Interviewer: The target is an SHS2 domain-containing protein from Haloferacales.

Target sequence: MTGSDLDAAAARRRLLGTHRETVMEVLACGEAVAEGFETTVGGDPATRESRVLRTDLRTVLDRAGLLEALATLLPDLVAAAGGRLRATPVAAPPYVAVTATGPVLRATLTEARLVIRIETYDVVDGAFCWRDPTPEEAVFVRLR

Starting minibinder: EEEEEEEEEEEEEELEALAQELGDKFVDFIVKQLRKIRKMRAKSPNKRERYEEWRGDLKEGLQEAKQYYRLYRKLERKA

A model of the two together, with the target as the first chain:
Amino acid sequence: MTGSDLDAAAARRRLLGTHRETVMEVLACGEAVAEGFETTVGGDPATRESRVLRTDLRTVLDRAGLLEALATLLPDLVAAAGGRLRATPVAAPPYVAVTATGPVLRATLTEARLVIRIETYDVVDGAFCWRDPTPEEAVFVRLR
Amino acid sequence: EEEEEEEEEEEEEELEALAQELGDKFVDFIVKQLRKIRKMRAKSPNKRERYEEWRGDLKEGLQEAKQYYRLYRKLERKA
């Protein structure tokens, strides 16, 4: 069940506008990690090792201060969607997690959950590929 | 036989330590480049020019760091 006045598209626009530089830095870290991928798919760097992505990408993002930055901007995205967080988010689950395809932000609201993904890598033929996405191509926001 | 097992364990520990050191160097380099880019962005008056400059600087820096990361990945795969 979603609230009638919650707006995932507004959160997406806010992230791609006011916080665009943070998204670009996340993608740059993903590009850096992809320099070490062991194979290619369609000419793009690729790895079949999801464990390495969850460890390497997370470590880079964490040490670059980007996980903390994402946690810090999450209340602004929730506000843009028309909601309000009940607690200050921290740079850890459930608010911020790093999956094999990129970081995920989650905010549990009264009647819905806002989920924001920065899809850094695509899955192609069982491999995780760096396909040089733009911020617009990487950011997905939905309500659950 | 027991001595051989201890030598293999020590060799694995040395490889893990080297892998960690190389991974740390790679991460430190990326963080350093991002900090430089953040400072340069604050000085640039043109948002479009700042974006293209930022991407160029990062890509150039990554070429310098490639050897550390590639070695780190090779060592991690052996472990």

Designer: All structures and outcomes here are computed predictions, with no affinity measured.

Interviewer: What does the first trial, Ile30Met + Leu34Ser + Leu62Tyr + Tyr69Ser, do?

Designer: In the binder's first helix, Ile30 touches target Ala32 and Val60, and Leu34 touches target Glu25. In its second, Leu62 meets target Ala32, while Tyr69 lies over target Val33, Glu35 and Gly36 and hydrogen-bonds to Asp56. Predicted binding is weaker, with no reliable placement. The serines may remove too much packing, though no change is isolated. The starting design remains the template.

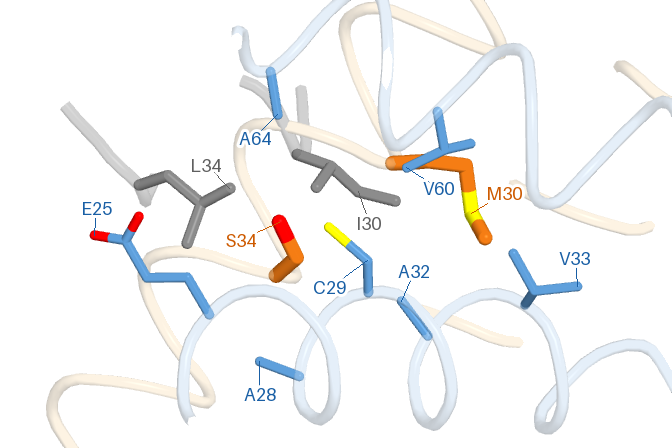
Ile30Met and Leu34Ser near target Glu25, Ala32 and Val60, with old side chains gray, new ones orange and target residues blue. These views use one predicted model apiece and draw its polar contacts as dashes; only those that persist from model to model count as bonds in the text.

Interviewer: And Asp24Ile + Arg38Lys?

Designer: Binder Asp24 forms a salt bridge with target Arg63. Binder Arg38 forms one with target Glu25 and hydrogen-bonds to the backbone of Ala64. The variant is predicted to bind worse, and its position is uncertain. Isoleucine cannot pair with a charge, and lysine may not span both of arginine's partners.

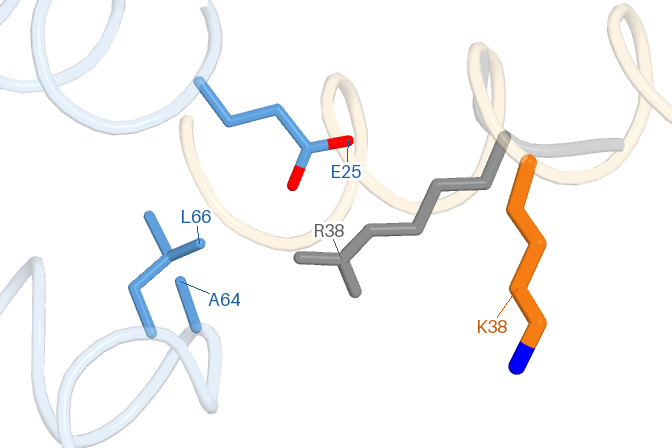
Arg38Lys beside target Glu25, Ala64 and Leu66.

Interviewer: What about Ala17Lys + Ile30Val + Arg41Leu + Arg70Lys?

Designer: Binder Ala17 has no steady contact, Ile30 sits on target Ala32 and Val60, Arg41 pairs with target Glu21 and Glu25, and Arg70 grazes target Glu35. Predicted binding is about the same, so the template stays. Val30 keeps the Val60 contact. Leu41 loses touch, but binder Lys47 picks up target Glu21, perhaps compensating.

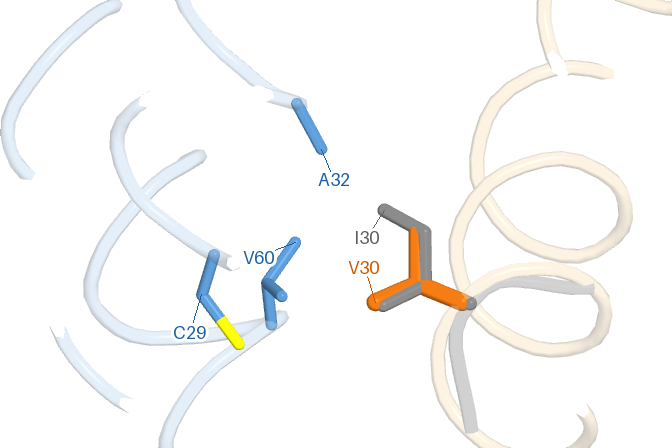
Ile30Val near target Cys29, Ala32 and Val60.

Interviewer: How does Phe26Leu fare alone?

Designer: Phe26, in the binder's first helix, rests on target Ala32. The modelled interaction gets weaker, with no dependable pose. Alanine's tiny side chain leaves room that a broad ring probably covers better than leucine.

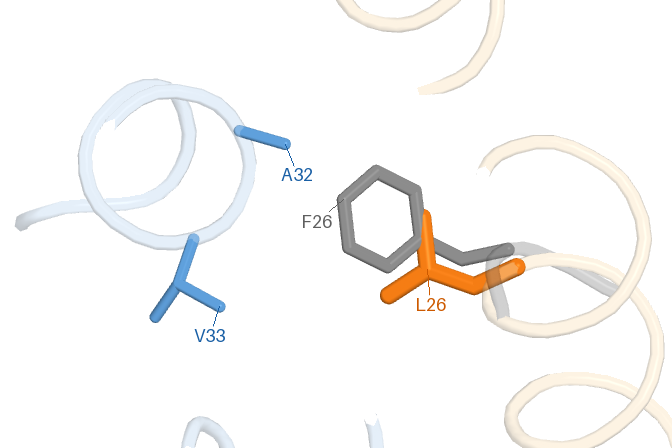
Phe26Leu near target Ala32 and Val33.

Interviewer: And Ile30Tyr + Arg38Pro?

Designer: Binder Ile30 fits against target Ala32 and Val60, while Arg38 holds target Glu25 and Ala64. This pair is inferior by the score and cannot be placed with confidence. Tyrosine may crowd the site, and proline both removes the charge and tends to break helices.

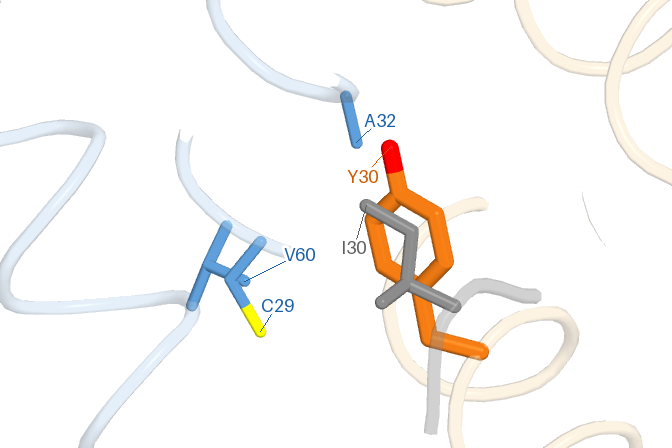
Ile30Tyr near target Cys29, Ala32 and Val60.

Interviewer: What happens with Lys66Gly?

Designer: Lys66, in the binder's second helix, makes a salt bridge with target Glu35. The score is essentially level, and the template stands. Glycine only brushes Glu35, but binder Arg70 gains a hydrogen bond to that residue's backbone. The bridge appears dispensable.

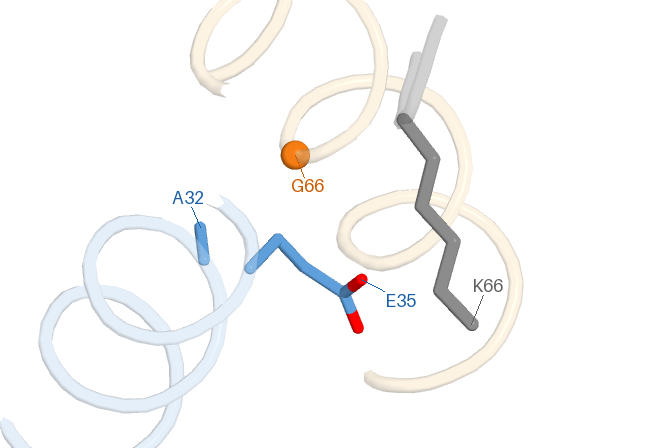
Lys66Gly beside target Ala32 and Glu35.

Interviewer: Then Phe26Leu + Leu58Met + Tyr69Glu + Arg73His?

Designer: Binder Phe26 and Leu58 cover target Ala32 and Ala28, Tyr69 bonds to target Asp56, and Arg73 pairs with target Glu38 and Glu49. Predicted binding is weaker, and the pose is unresolved. Phe26Leu alone could account for that, though a glutamate near target Asp56 may add repulsion.

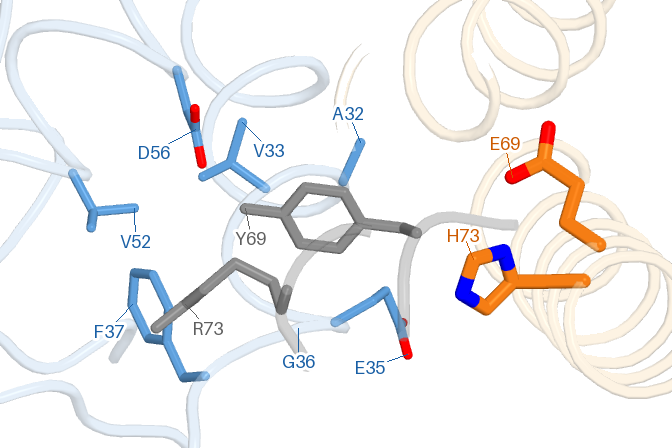
Arg73His and Tyr69Glu near target Val33, Gly36, Val52 and Asp56.

Interviewer: How about Ile30Val + Arg41Met + Arg70Lys + Tyr72His?

Designer: Binder Ile30 touches target Ala32 and Val60, Arg41 bridges to target Glu21 and Glu25, Arg70 skims target Glu35, and Tyr72 hydrogen-bonds to target Asp56. This design is predicted to bind better and becomes the template. Val30 rests on Ala32, Met41 lies along Glu21, and His72 only grazes Asp56. Ile30Val and Arg70Lys appeared in a neutral trial, which points toward Met41 or His72, but the contacts don't explain the gain.

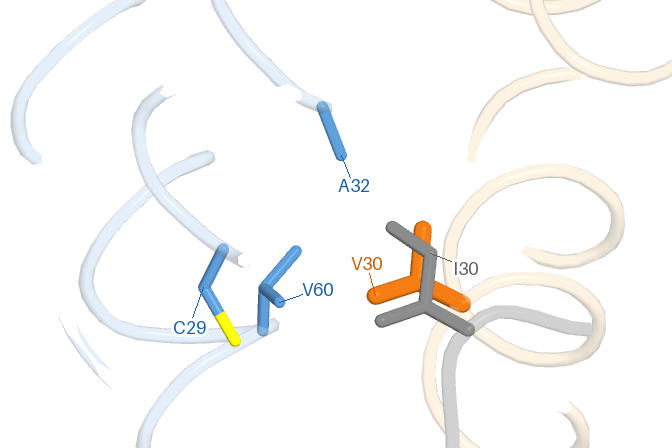
Ile30Val beside target Cys29, Ala32 and Val60.

Interviewer: What does Leu22Asn + Lys59Leu do?

Designer: Binder Leu22 makes no lasting target contact, while Lys59 forms a salt bridge with target Glu31. The modelled interaction gets much weaker, leaving no trustworthy pose. Losing the bridge could matter, or asparagine, a poor helix former, could unsettle the binder's fold.

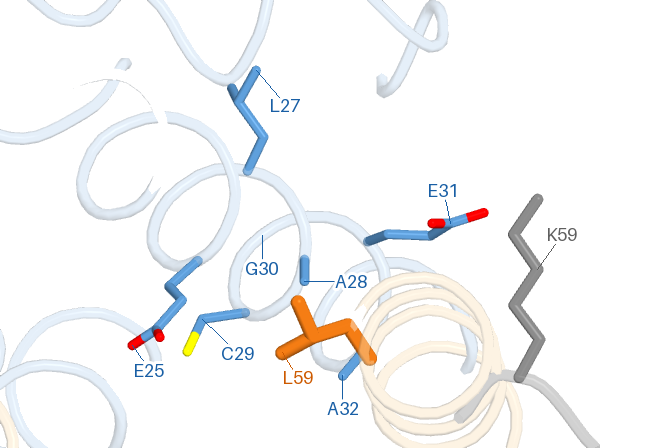
Lys59Leu near target Ala28, Glu31 and Ala32.

Interviewer: And Arg48Asp?

Designer: Arg48, in the binder's second helix, sits near target Arg20, positive against positive. Predicted binding hardly moves, so the change is not kept. Asp48 does form a salt bridge with Arg20, but exposed bridges often add little because water competes for the charges.

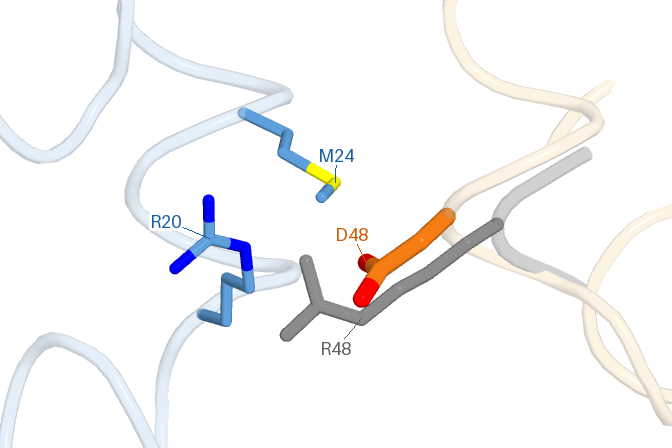
Arg48Asp beside target Arg20 and Met24.

Interviewer: What about Gly23Leu + Arg48Glu?

Designer: Binder Gly23, in the first helix, has no steady contact, and Arg48 still faces target Arg20. The pair is far superior by the score and becomes the template. Leu23 reaches target Thr59, and Glu48 bridges to Arg20. Since aspartate made that bridge without benefit, Leu23 is the likelier source, adding packing and steadying the helix. Neither change is tested alone, however.

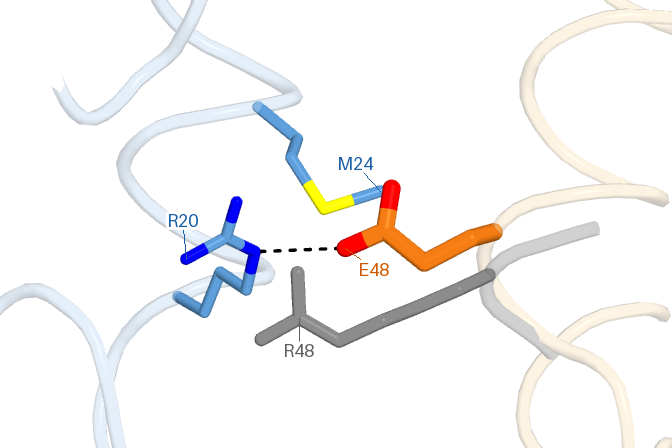
Arg48Glu beside target Arg20 and Met24.

Interviewer: How does Lys59Leu + Arg73Leu turn out?

Designer: Binder Lys59 now just leans on target Glu31. Arg73 pairs with target Glu38 and Glu49, hydrogen-bonds to Thr47 and touches Val52. Predicted binding is stronger, and both changes enter the template. Leu59 lies against target Glu31 and Glu35, and Leu73 against target Phe37, Glu49 and Val52. Nonpolar packing apparently outweighs the lost bridges. This also casts suspicion on Leu22Asn in the earlier Lys59Leu trial, although the template differed.

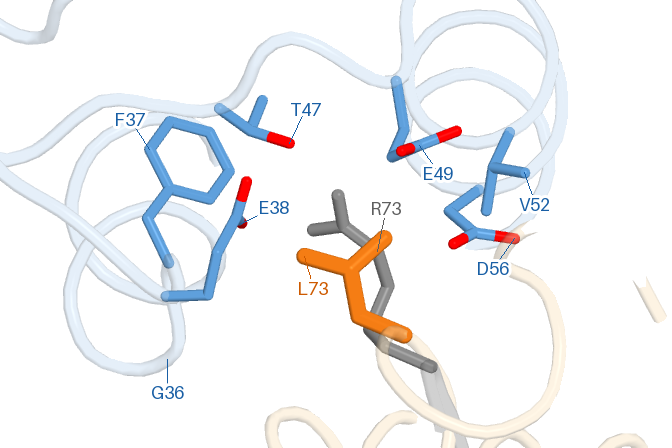
Arg73Leu among target Phe37, Glu38, Thr47, Glu49 and Val52.

Interviewer: And Leu58Phe?

Designer: Binder Leu58 makes only glancing contact with target Ala28. The modelled interaction is about as strong as before, and leucine stays. The ring covers target Ala28 and Ala32, but binder Val30 loses Ala32 and Leu59 loses target Glu35, so the extra bulk seems merely to trade contacts.

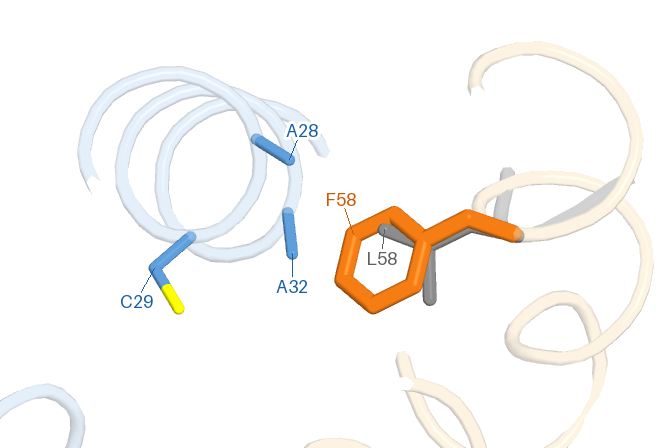
Leu58Phe near target Ala28, Cys29 and Ala32.

Interviewer: What comes of Leu34Lys + Lys47Leu + Leu58Gln + Arg77Phe?

Designer: Binder Leu34 rests on target Glu25, Lys47 pairs with target Glu21, Leu58 brushes target Ala28, and Arg77 touches target Glu49. The variant is predicted to bind much worse, with no settled position. Polar replacements for two leucines may disrupt the nonpolar face, and a salt bridge is given up too, so the cause is unclear.

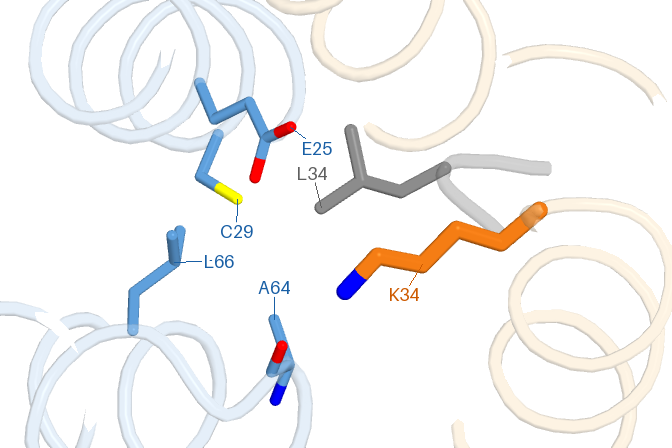
Leu34Lys near target Glu25, Cys29, Ala64 and Leu66.

Interviewer: What about Ile37Leu?

Designer: Ile37, in the binder's first helix, has no consistent target contact. The modelled interaction gets stronger, making this the template. Leu37 reaches target Glu25, even as binder Glu48 loses its bridge to target Arg20. Leucine branches farther from the backbone and suits helices better, and either property could help.

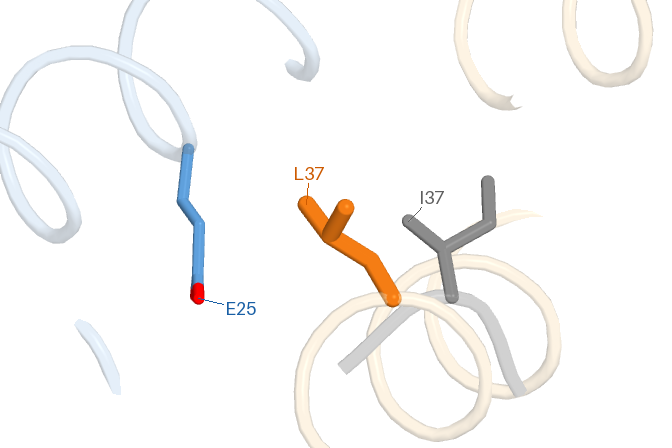
Ile37Leu beside target Glu25.

Interviewer: And Val31Phe + Tyr51Arg + Gln63Asn + Lys66Tyr?

Designer: Binder Val31 nestles against target Arg63 and Ala64, and Tyr51 covers target Met24 and bonds to its backbone. Binder Gln63 grazes target Glu35, with which Lys66 pairs. The result is far inferior by the score, and its placement is unreliable. Phenylalanine may be too large, or arginine a poor partner for methionine, but the changes cannot be separated.

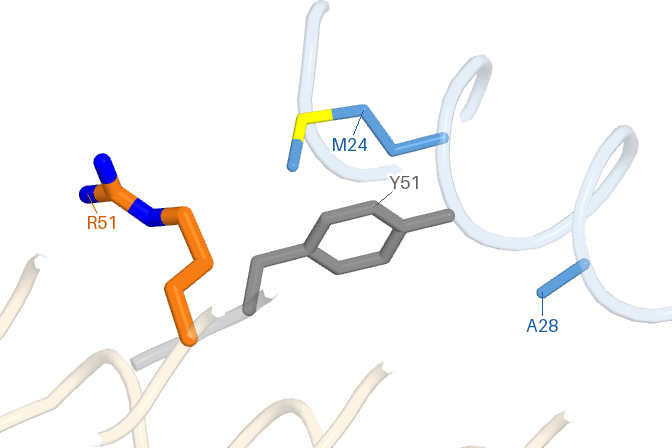
Tyr51Arg near target Met24 and Ala28.

Interviewer: What does His72Asn do?

Designer: In this template, binder His72 lies against target Asp56 and hydrogen-bonds to it. Predicted binding is much weaker, and no clear pose emerges. Asparagine can also donate hydrogen bonds, so the reach and flat surface of a ring, shared by histidine and the original tyrosine, probably matter.

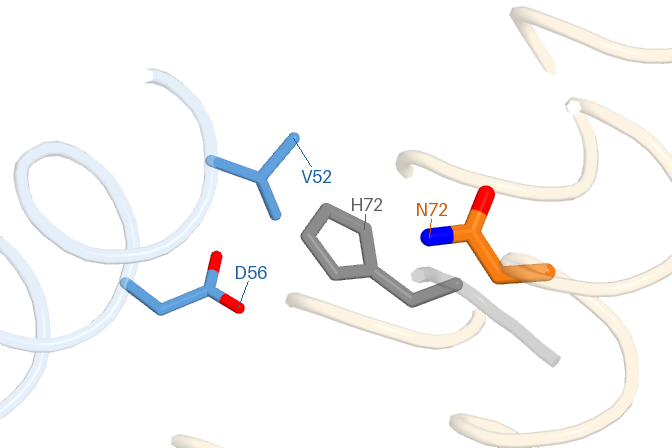
His72Asn near target Val52 and Asp56.

Interviewer: How about Glu6Gly + Val27Ala?

Designer: Binder Glu6 has no regular contact, while Val27 sits against target Val60 and Arg63. This one is predicted to bind worse. Ala27 keeps Arg63 but loses Val60, which binder Val30 now touches. Thinner packing is the likely cause, though glycine could also loosen the helix.

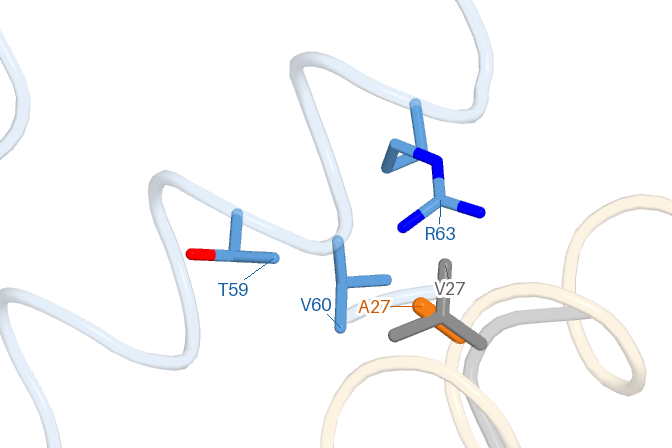
Val27Ala near target Thr59, Val60 and Arg63.

Interviewer: And Leu15Ile + Ala79Leu?

Designer: Neither Leu15, in the binder's first helix, nor Ala79, at its tip, steadily touches the target. The score stays about the same, and neither change is kept. The replacements also stay off the interface. Binder Leu37 loses target Glu25 while Tyr69 gains target Phe37, so those contacts may be marginal.

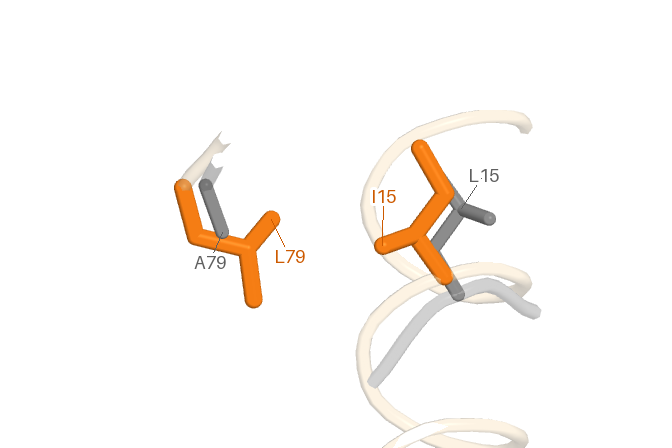
Ala79Leu and Leu15Ile, with no target residue close enough to draw.

Interviewer: Which design comes out best overall?

Designer: The template from the Ile37Leu trial, predicted to bind far better than the start, with a confidently modelled interface. It carries Gly23Leu + Ile30Val + Ile37Leu + Arg41Met + Arg48Glu + Lys59Leu + Arg70Lys + Tyr72His + Arg73Leu.

Final sequence: EEEEEEEEEEEEEELEALAQELLDKFVDFVVKQLRKLRKMMAKSPNKEERYEEWRGDLLEGLQEAKQYYKLHLKLERKA

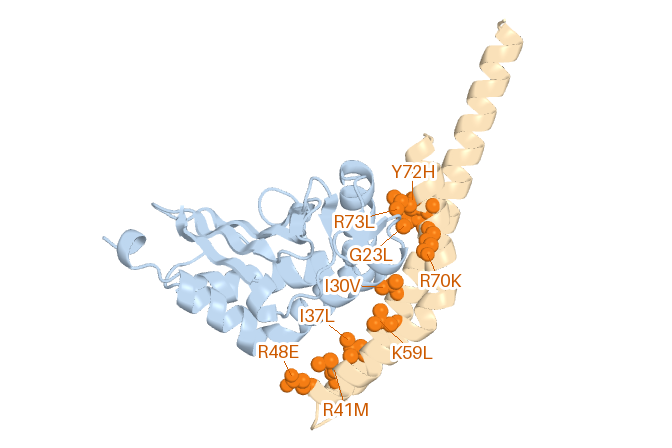
The final complex, with the target pale blue, the binder pale orange and side chains that differ from the start as orange spheres.

Interviewer: What does this target want from a binder?

Designer: The predictions favor two helices laying nonpolar side chains across target Ala28, Ala32, Val33 and Val60. On the binder, that means a ring at 26 and compact hydrophobic residues at 27, 30 and 31, flanked by leucines at 23, 34, 37, 59 and 73. Binder Tyr69 and a ring at 72 meet target Asp56, and Tyr51 covers target Met24.

The best design also pairs binder Asp24 with target Arg63 and binder Arg38 with target Glu25, though neither is tested alone. Salt bridges from binder positions 48, 66 and 73 look optional. The clearest changes to avoid are leucine at 26 and asparagine at 72. Combined trials also suggest avoiding bulky rings at 30 and 31, polar replacements for packing leucines, and proline within a helix.